# A Minibinder on the Basic Face of a tRNA Deaminase

The target, a bacterial tRNA-specific adenosine deaminase: MTKKETTKLHALDDFCMKKALLLAKRAFRADEVPVGALVVDSSNKVIGRGYNQVEKRKSQRAHAEQLAIEQACKKIGDWRLEGCTLYVTLEPCTMCMGLIKLSRIERVVFGAASPLFGYQLDKNRKSQLYKKGVIKIRKGVGKATAAALLKDFFKNKRM

The starting minibinder, of 76 residues: PTEEERKEMKFYLALLKKYGEDDLEVIDASDRFVDRIMYGLSPGEEVVPDETPEERKEDFFSHAELIQWLEIMIEA

Predicted complex (target, then binder):
């Protein structure tokens, strides 16, 4: 990619992560771990969105990224999300990275690292989900805001 | 973007450039247009159901962000 194309892509990533962070704030207001996610197609249209609803739905299958992917697939009528980018405010866990790969998502952009539950903790460097045929990953977009939101959420739980 | 969407994008870009950063009506209208395009909303459809006015204010792009987004998307 040219320098001009990279600059435009990064500006679009900033816009999309800002919208994902609004979804994270919605999860926060619902007393859920504040994670938001968007699926954006190759035409820069949001085709799926989700925010964490694990407590509301009483299901570990209600992660922001899973809900966003399910909505995207329903909207396009296809399980394949080729050419799509997933924006998520928190580093995905290994389960969600598996779903992302199976959905054929081209690129993942995430905000804050997840040192206890992130996919990077579970990686085997020779057999990792992102090896060969590979999901492109951009880290740290909106990281400060995403991390602060998580810090505030867990601080409130301790009183 | 469709040819019609691109025409609308140029309209809002011209408004934002004409009326400046202190015209809150133009900013609000432009931000609602950008949401409609980004999310593929039908008329009357909202991005976040049951969102309070205070929560909606946190959703707004700035004047500069709206101009940047529109300039990028017109060329896409």
């Amino acid at each position: 990619m040219t320098k001009k194309e990279t600059t435009k892509l990064h500006a679009l990533d900033d816009f999309c992560m800002k919208k994902a962070l609004l979804l994270a704030k919605r999860a926060f207001r619902a007393d859920e771990v504040p994670v938001g996610a968007l699926v954006v197609d190759s035409s820069n249209k949001v085709i799926g969105r989700g925010y964490n609803q694990v407590e509301k739905r009483k299901s570990q299958r209600a992660h922001a990224e899973q809900l966003a992917i399910e909505q995207a697939c329903k909207k396009i009528g296809d399980w394949r999300l080729e050419g799509c980018t997933l924006y998520v405010t928190l580093e995905p866990c290994t389960m969600c990275m598996g779903l992302i790969k199976l959905s054929r998502i081209e690129r993942v952009v995430f905000g804050a690292a997840s040192p206890l539950f992130g996919y990077q903790l579970d990686k085997n460097r020779k057999s990792q989900l992102y090896k060969k045929g590979v999901i492109k990953i951009r880290k740290g977009v909106g990281k400060a805001t995403a991390a602060a939101l998580l810090k505030d959420f867990f601080k409130n739980k301790r009183m | 973007p469709t040819e019609e969407e691109r025409k609308e994008m140029k309209f809002y870009l011209a408004l934002l450039k004409k009326y400046g950063e202190d015209d809150l009506e133009v900013i609000d209208a432009s931000d609602r247009f950008v949401d409609r395009i980004m999310y593929g909303l039908s008329p009357g459809e909202e991005v976040v159901p049951d969102e309070t006015p205070e929560e909606r204010k946190e959703d707004f792009f700035s004047h500069a962000e709206l101009i940047q987004w529109l300039e990028i998307m017109i060329e896409a």

The site followed a helical stretch of the target, where L12, F15, L22 and L23 lay among basic residues from K8 to R29. Beside it ran the target's S43–V46 loop and a strand bearing R49. All structures and changes in binding were computed, not measured.

Each step made replacements in the parent, the best binder up to that point, and was judged against it.

## Acidic residues facing the target helix

The first step was E55->I, in the binder's third helix, where the glutamate lay against target R29 and formed a salt bridge with it. The replacement produced a large loss in predicted binding. No reliable complex emerged. Isoleucine removed the charge, and its short, branched side chain may also have been a poor partner for the arginine.

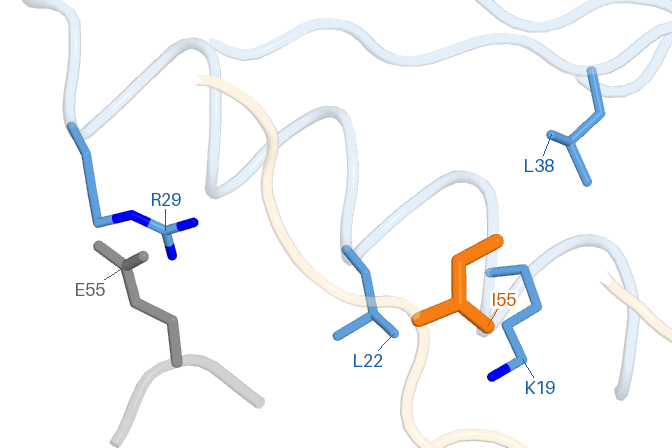
E55->I overlaid on the parent's pose near target K19, L22, R29 and L38, with the old side chain gray, the new one orange and target residues blue. In every panel, a dashed line is a polar contact in that particular model; some don't hold up in repeat predictions, and the text doesn't count them.

E65, in the fourth helix, touched target F15 and paired with K18. With E65->K swapped in, the binder ended up much weaker in prediction. Its placement was uncertain, plausibly because an attraction to K18 had become a repulsion.

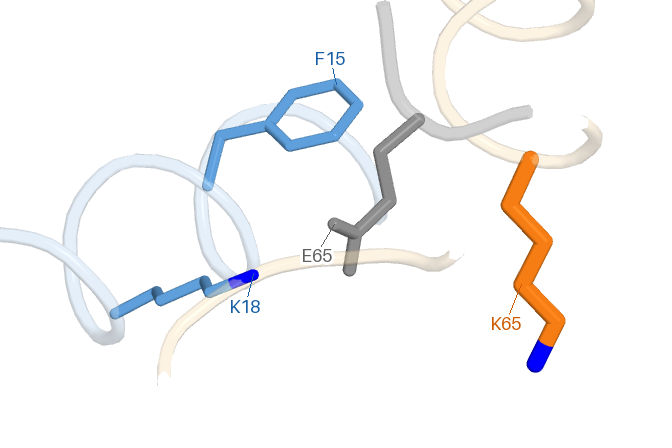
E65->K overlaid on the parent's pose, with target F15 and K18.

## The second helix and the loop around F61

D35->Y/Y39->R/F61->L altered a salt bridge to target K19, packing against V46 and R49, and a loop residue resting on F15, K18 and K19, respectively. Set against the parent, the variant's predicted binding was far inferior. It had no dependable pose. The lost acid, the arginine near R49 and the missing rings were all possible causes.

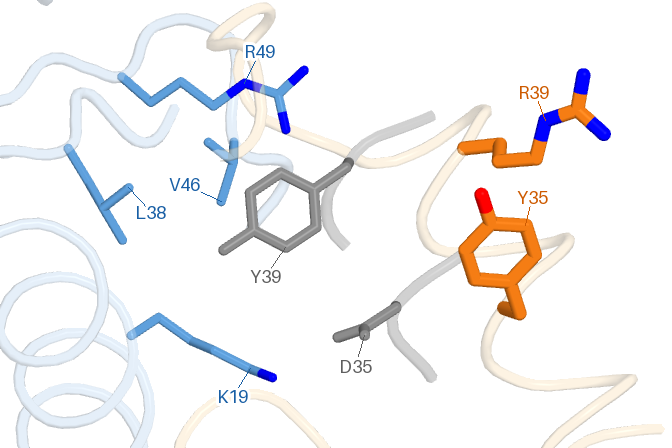
Y39->R and D35->Y overlaid on the parent's pose, with target K19, L38, V46 and R49.

E55->N/F61->R changed the partner of target R29 and the ring on F15, K18 and K19. Introducing the pair brought a steep decline in computed binding. The complex was poorly defined. An arginine beside lysines was probably unwelcome, although its effect could not be separated from that of the lost glutamate.

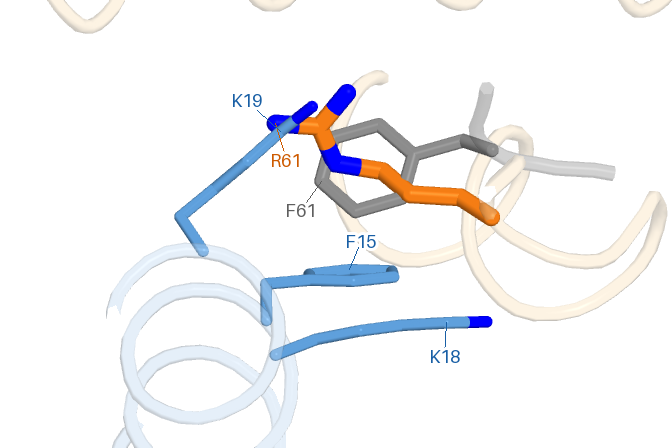
F61->R beside target F15, K18 and K19.

Next came M38->F/D59->N/A64->S. M38 lay on target K19 and made a main-chain hydrogen bond with V46, D59 touched L22, and A64 had no lasting contact. The variant's predicted affinity sank below the parent's. With no trustworthy pose, crowding by the rigid ring and loss of negative charge remained conjectures.

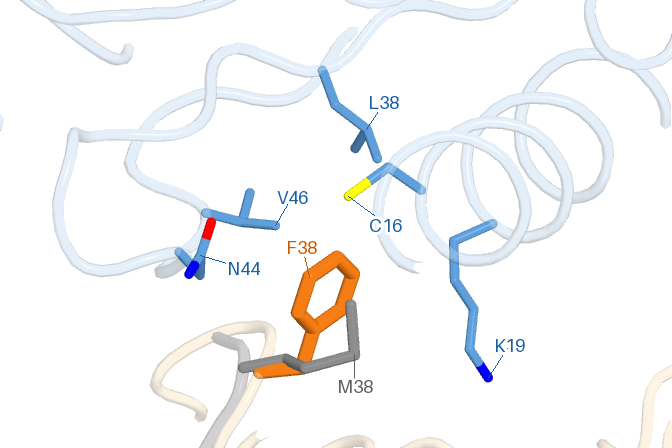
M38->F among target C16, K19, L38, N44 and V46.

## The loop near target R26, and the periphery

V48->Y/E58->A replaced a loop valine touching target R26 and a third-helix glutamate with no steady partner. In the model, the pair appeared to boost binding, and the variant became the parent. Y48 reached target L23, R26 and R49, while A58 stayed free. Binder P49 lost its backbone hydrogen bond to R26, and E55 kept its salt bridge to R29 but not its packing. A broad ring suits leucine and the flat faces of arginines, making Y48 the likelier contributor, though it was not tested alone.

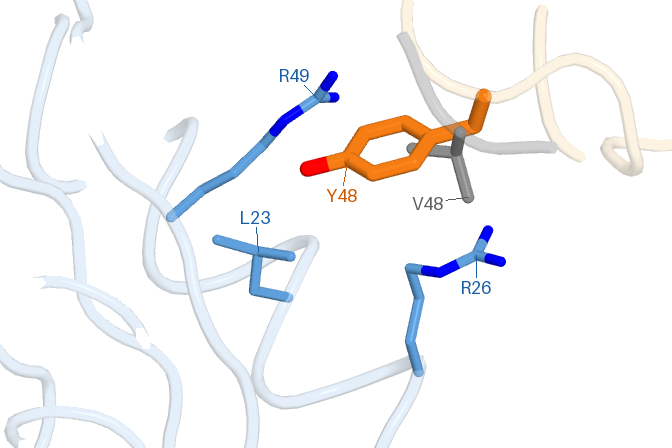
V48->Y with target L23, R26 and R49.

H63->Y changed a fourth-helix residue that had no persistent contact with the target. It produced essentially no net change in predicted binding and was not retained. The tyrosine found no partner either, which probably explained the indifference.

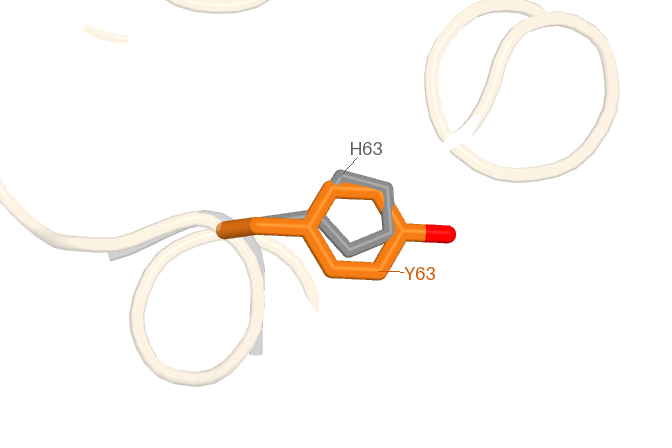
H63->Y, with no target residue near enough to draw.

Farther along that helix, M73 rested against target N44. Swapping in M73->S left a weaker binder by prediction. Serine made no steady contact, presumably being too short to reach the target loop.

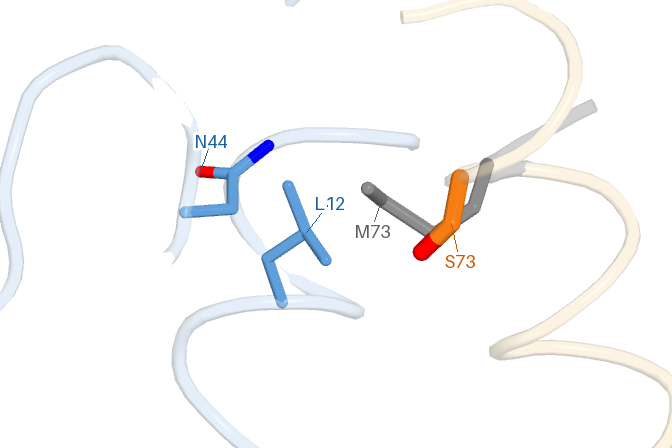
M73->S near target L12 and N44.

D31->N neutralized a second-helix aspartate without a regular target partner. Compared with the parent, its computed binding was superior, and the replacement was carried forward. N31 also stayed off the target, but salt bridges appeared from binder E51 to target R26 and R29, and from D59 to K25. Any link was indirect, perhaps a small adjustment of the binder's shape.

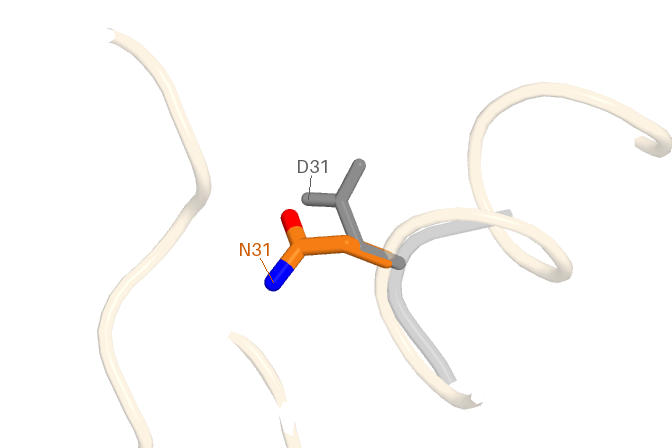
D31->N, with no target residue within drawing range.

## Around target F15 and R29

In F61->Y/Q68->R/I72->D, the old residues had covered target F15, K18 and K19 (F61), F15 again (Q68), and K8 and L12 (I72). Introducing all three gave a sharp decline in predicted binding. No convincing arrangement was found. New charges against the greasy F15 and L12 offered a plausible, unisolated cause.

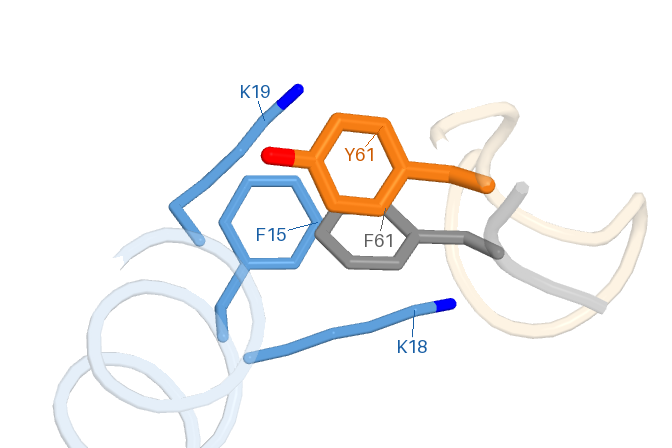
F61->Y, from the triple replacement, with target F15, K18 and K19.

V47->P/F61->Y combined the same ring change with one at a loop valine whose backbone hydrogen-bonded to target R49. Modelled affinity fell below the parent's. P47 kept that bond, and Y61 kept the ring's packing while adding a hydrogen bond to the F15 backbone. However, binder E51 parted from target R26. Proline may have constrained the loop carrying E51, but the pair left this unresolved.

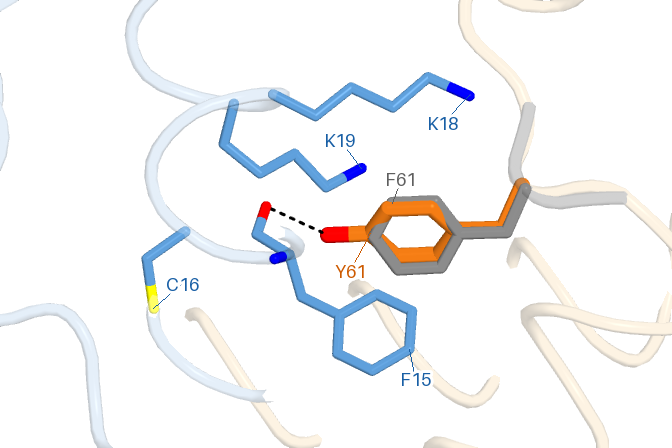
F61->Y, made alongside V47->P, with target F15, C16, K18 and K19.

E51->R/E55->R/I72->N replaced the acid bridging target R26 and R29, the acid paired with R29, and the side chain covering K8 and L12. The set appeared to compromise predicted binding severely. No credible pose remained. Arginines facing arginines probably repelled, and asparagine offered L12 little nonpolar surface.

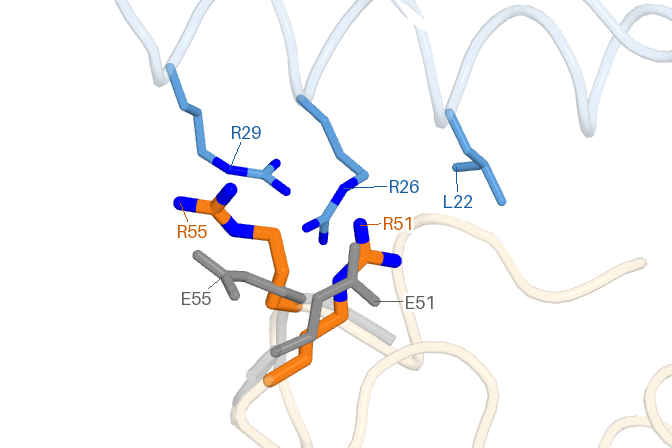
E51->R and E55->R overlaid on the parent's pose, with target L22, R26 and R29.

## Against the target loop and strand

Y39->L replaced the second-helix ring lying on target V46 and R49. Alone, it produced a large loss in computed binding. Leucine only grazed those residues. Binder M38 gained contact with target C16, but I37 lost a backbone hydrogen bond to K45, Y48 left R49, and E51 left R26. The tyrosine thus seemed to brace neighboring contacts as well as supply its own.

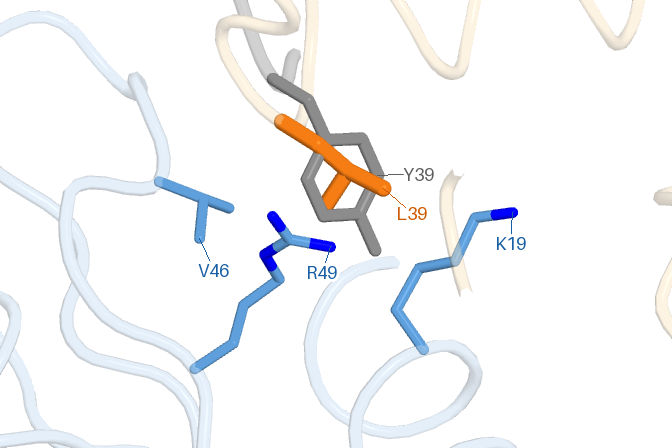
Y39->L with target K19, V46 and R49.

Y39->L/E75->K added a charge reversal at the fourth-helix partner of target K8. With both swapped in, the binder was predicted to be far weaker. L39 now lay on target K19, L22 and L23, its backbone bonded to R49, and K75 had no stable partner. Binder M38 again reached C16, but I37 lost its bond to K45, and V47 and Y48 lost R49. The leucine's new contacts evidently did not compensate, and since Y39->L alone was so costly, the lysine's share was unclear.

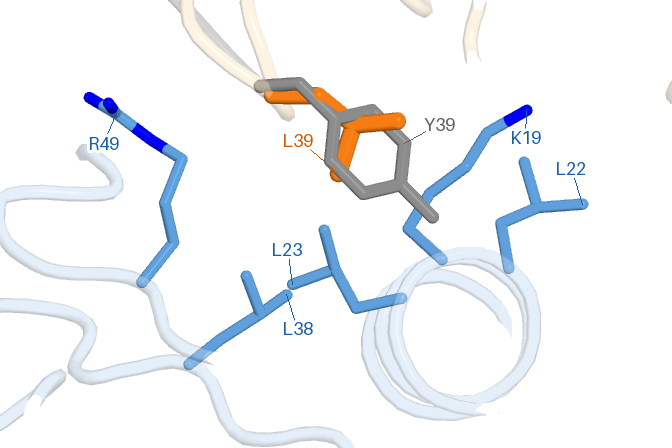
Y39->L with the parent overlaid on the variant's pose, showing target K19, L22, L23, L38 and R49.

## Along the length of the target helix

E55->M/F61->Y/A76->Q changed the salt bridge to target R29, the ring on F15, K18 and K19, and a terminal alanine without steady contacts. Set against the parent, its predicted binding was superior, and it became the new parent. M55 lay along R29, Y61 again added its hydrogen bond to the F15 backbone, and Q76 brushed L12 and N44, while Y48 lost touch with R49. Flexible methionine may have suited the arginine's hydrocarbon stem while E51 supplied the countercharge. No replacement could be credited individually.

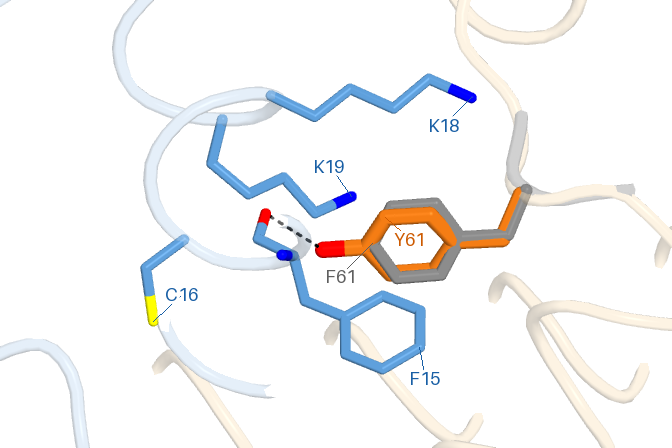
F61->Y, made with E55->M and A76->Q, beside target F15, C16, K18 and K19.

Y48->M/E75->D replaced the ring on target L23 and R26 and a glutamate that by then only skimmed K8. Introducing them brought a decline in expected binding. D75 formed a salt bridge with K8, but M48 held only L23, and binder E51 separated from R26. The weakened hold on R26 probably outweighed the new ion pair.

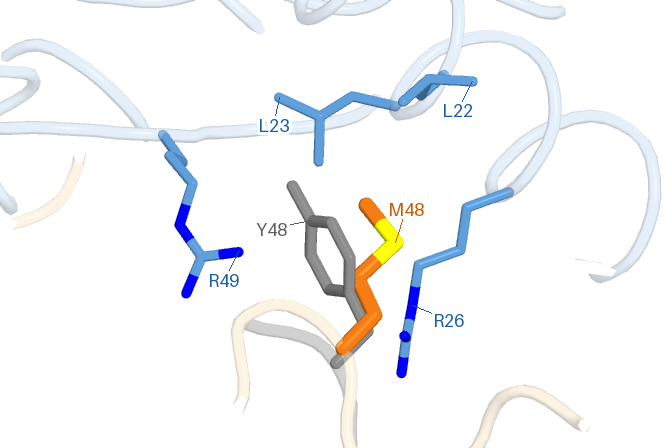
Y48->M with target L22, L23, R26 and R49.

## The interface as a whole

The best design overall carried D31->N/V48->Y/E55->M/E58->A/F61->Y/A76->Q. It had a confidently modelled interface and was predicted to bind far better than the starting binder.

Its sequence: PTEEERKEMKFYLALLKKYGEDDLEVIDASNRFVDRIMYGLSPGEEVYPDETPEMRKADFYSHAELIQWLEIMIEQ

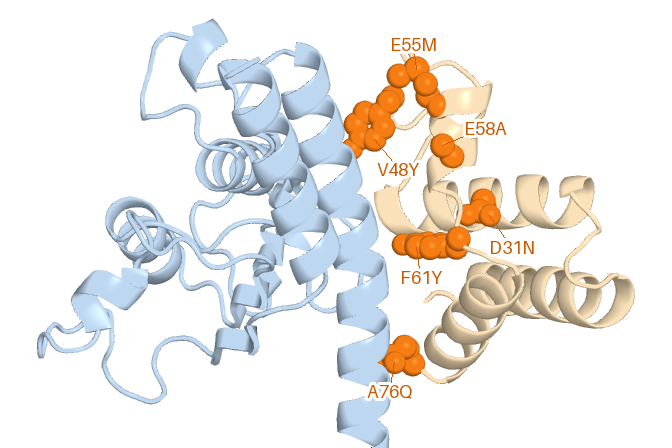
The final complex, with the target pale blue, the binder pale orange and side chains differing from the start as orange spheres.

The predictions favored aromatic rings on this basic face: binder Y39 against target V46 and R49, Y48 across L23 and R26, and tyrosine or phenylalanine at 61 against F15, K18 and K19. Y39 had the most direct support. Binder E65, Q68 and W69 also surrounded F15, while nonpolar I72 and M73 covered L12 and N44. The backbones of binder I37, M38 and V47 secured the target's loop and strand.

The favored design met the target's charges with acids: E5 for K45, D35 for K19, D50 and E51 for R26, E51 also for R29, D59 for K25, and E65 for K18. Not every acid was needed, since asparagine at 31 improved predicted binding and methionine served at 55 in the final combination. The predictions argued against positive charges facing the target's lysines and arginines, isoleucine at 55, leucine at 39, serine at 73 and, less certainly, polar residues at 72.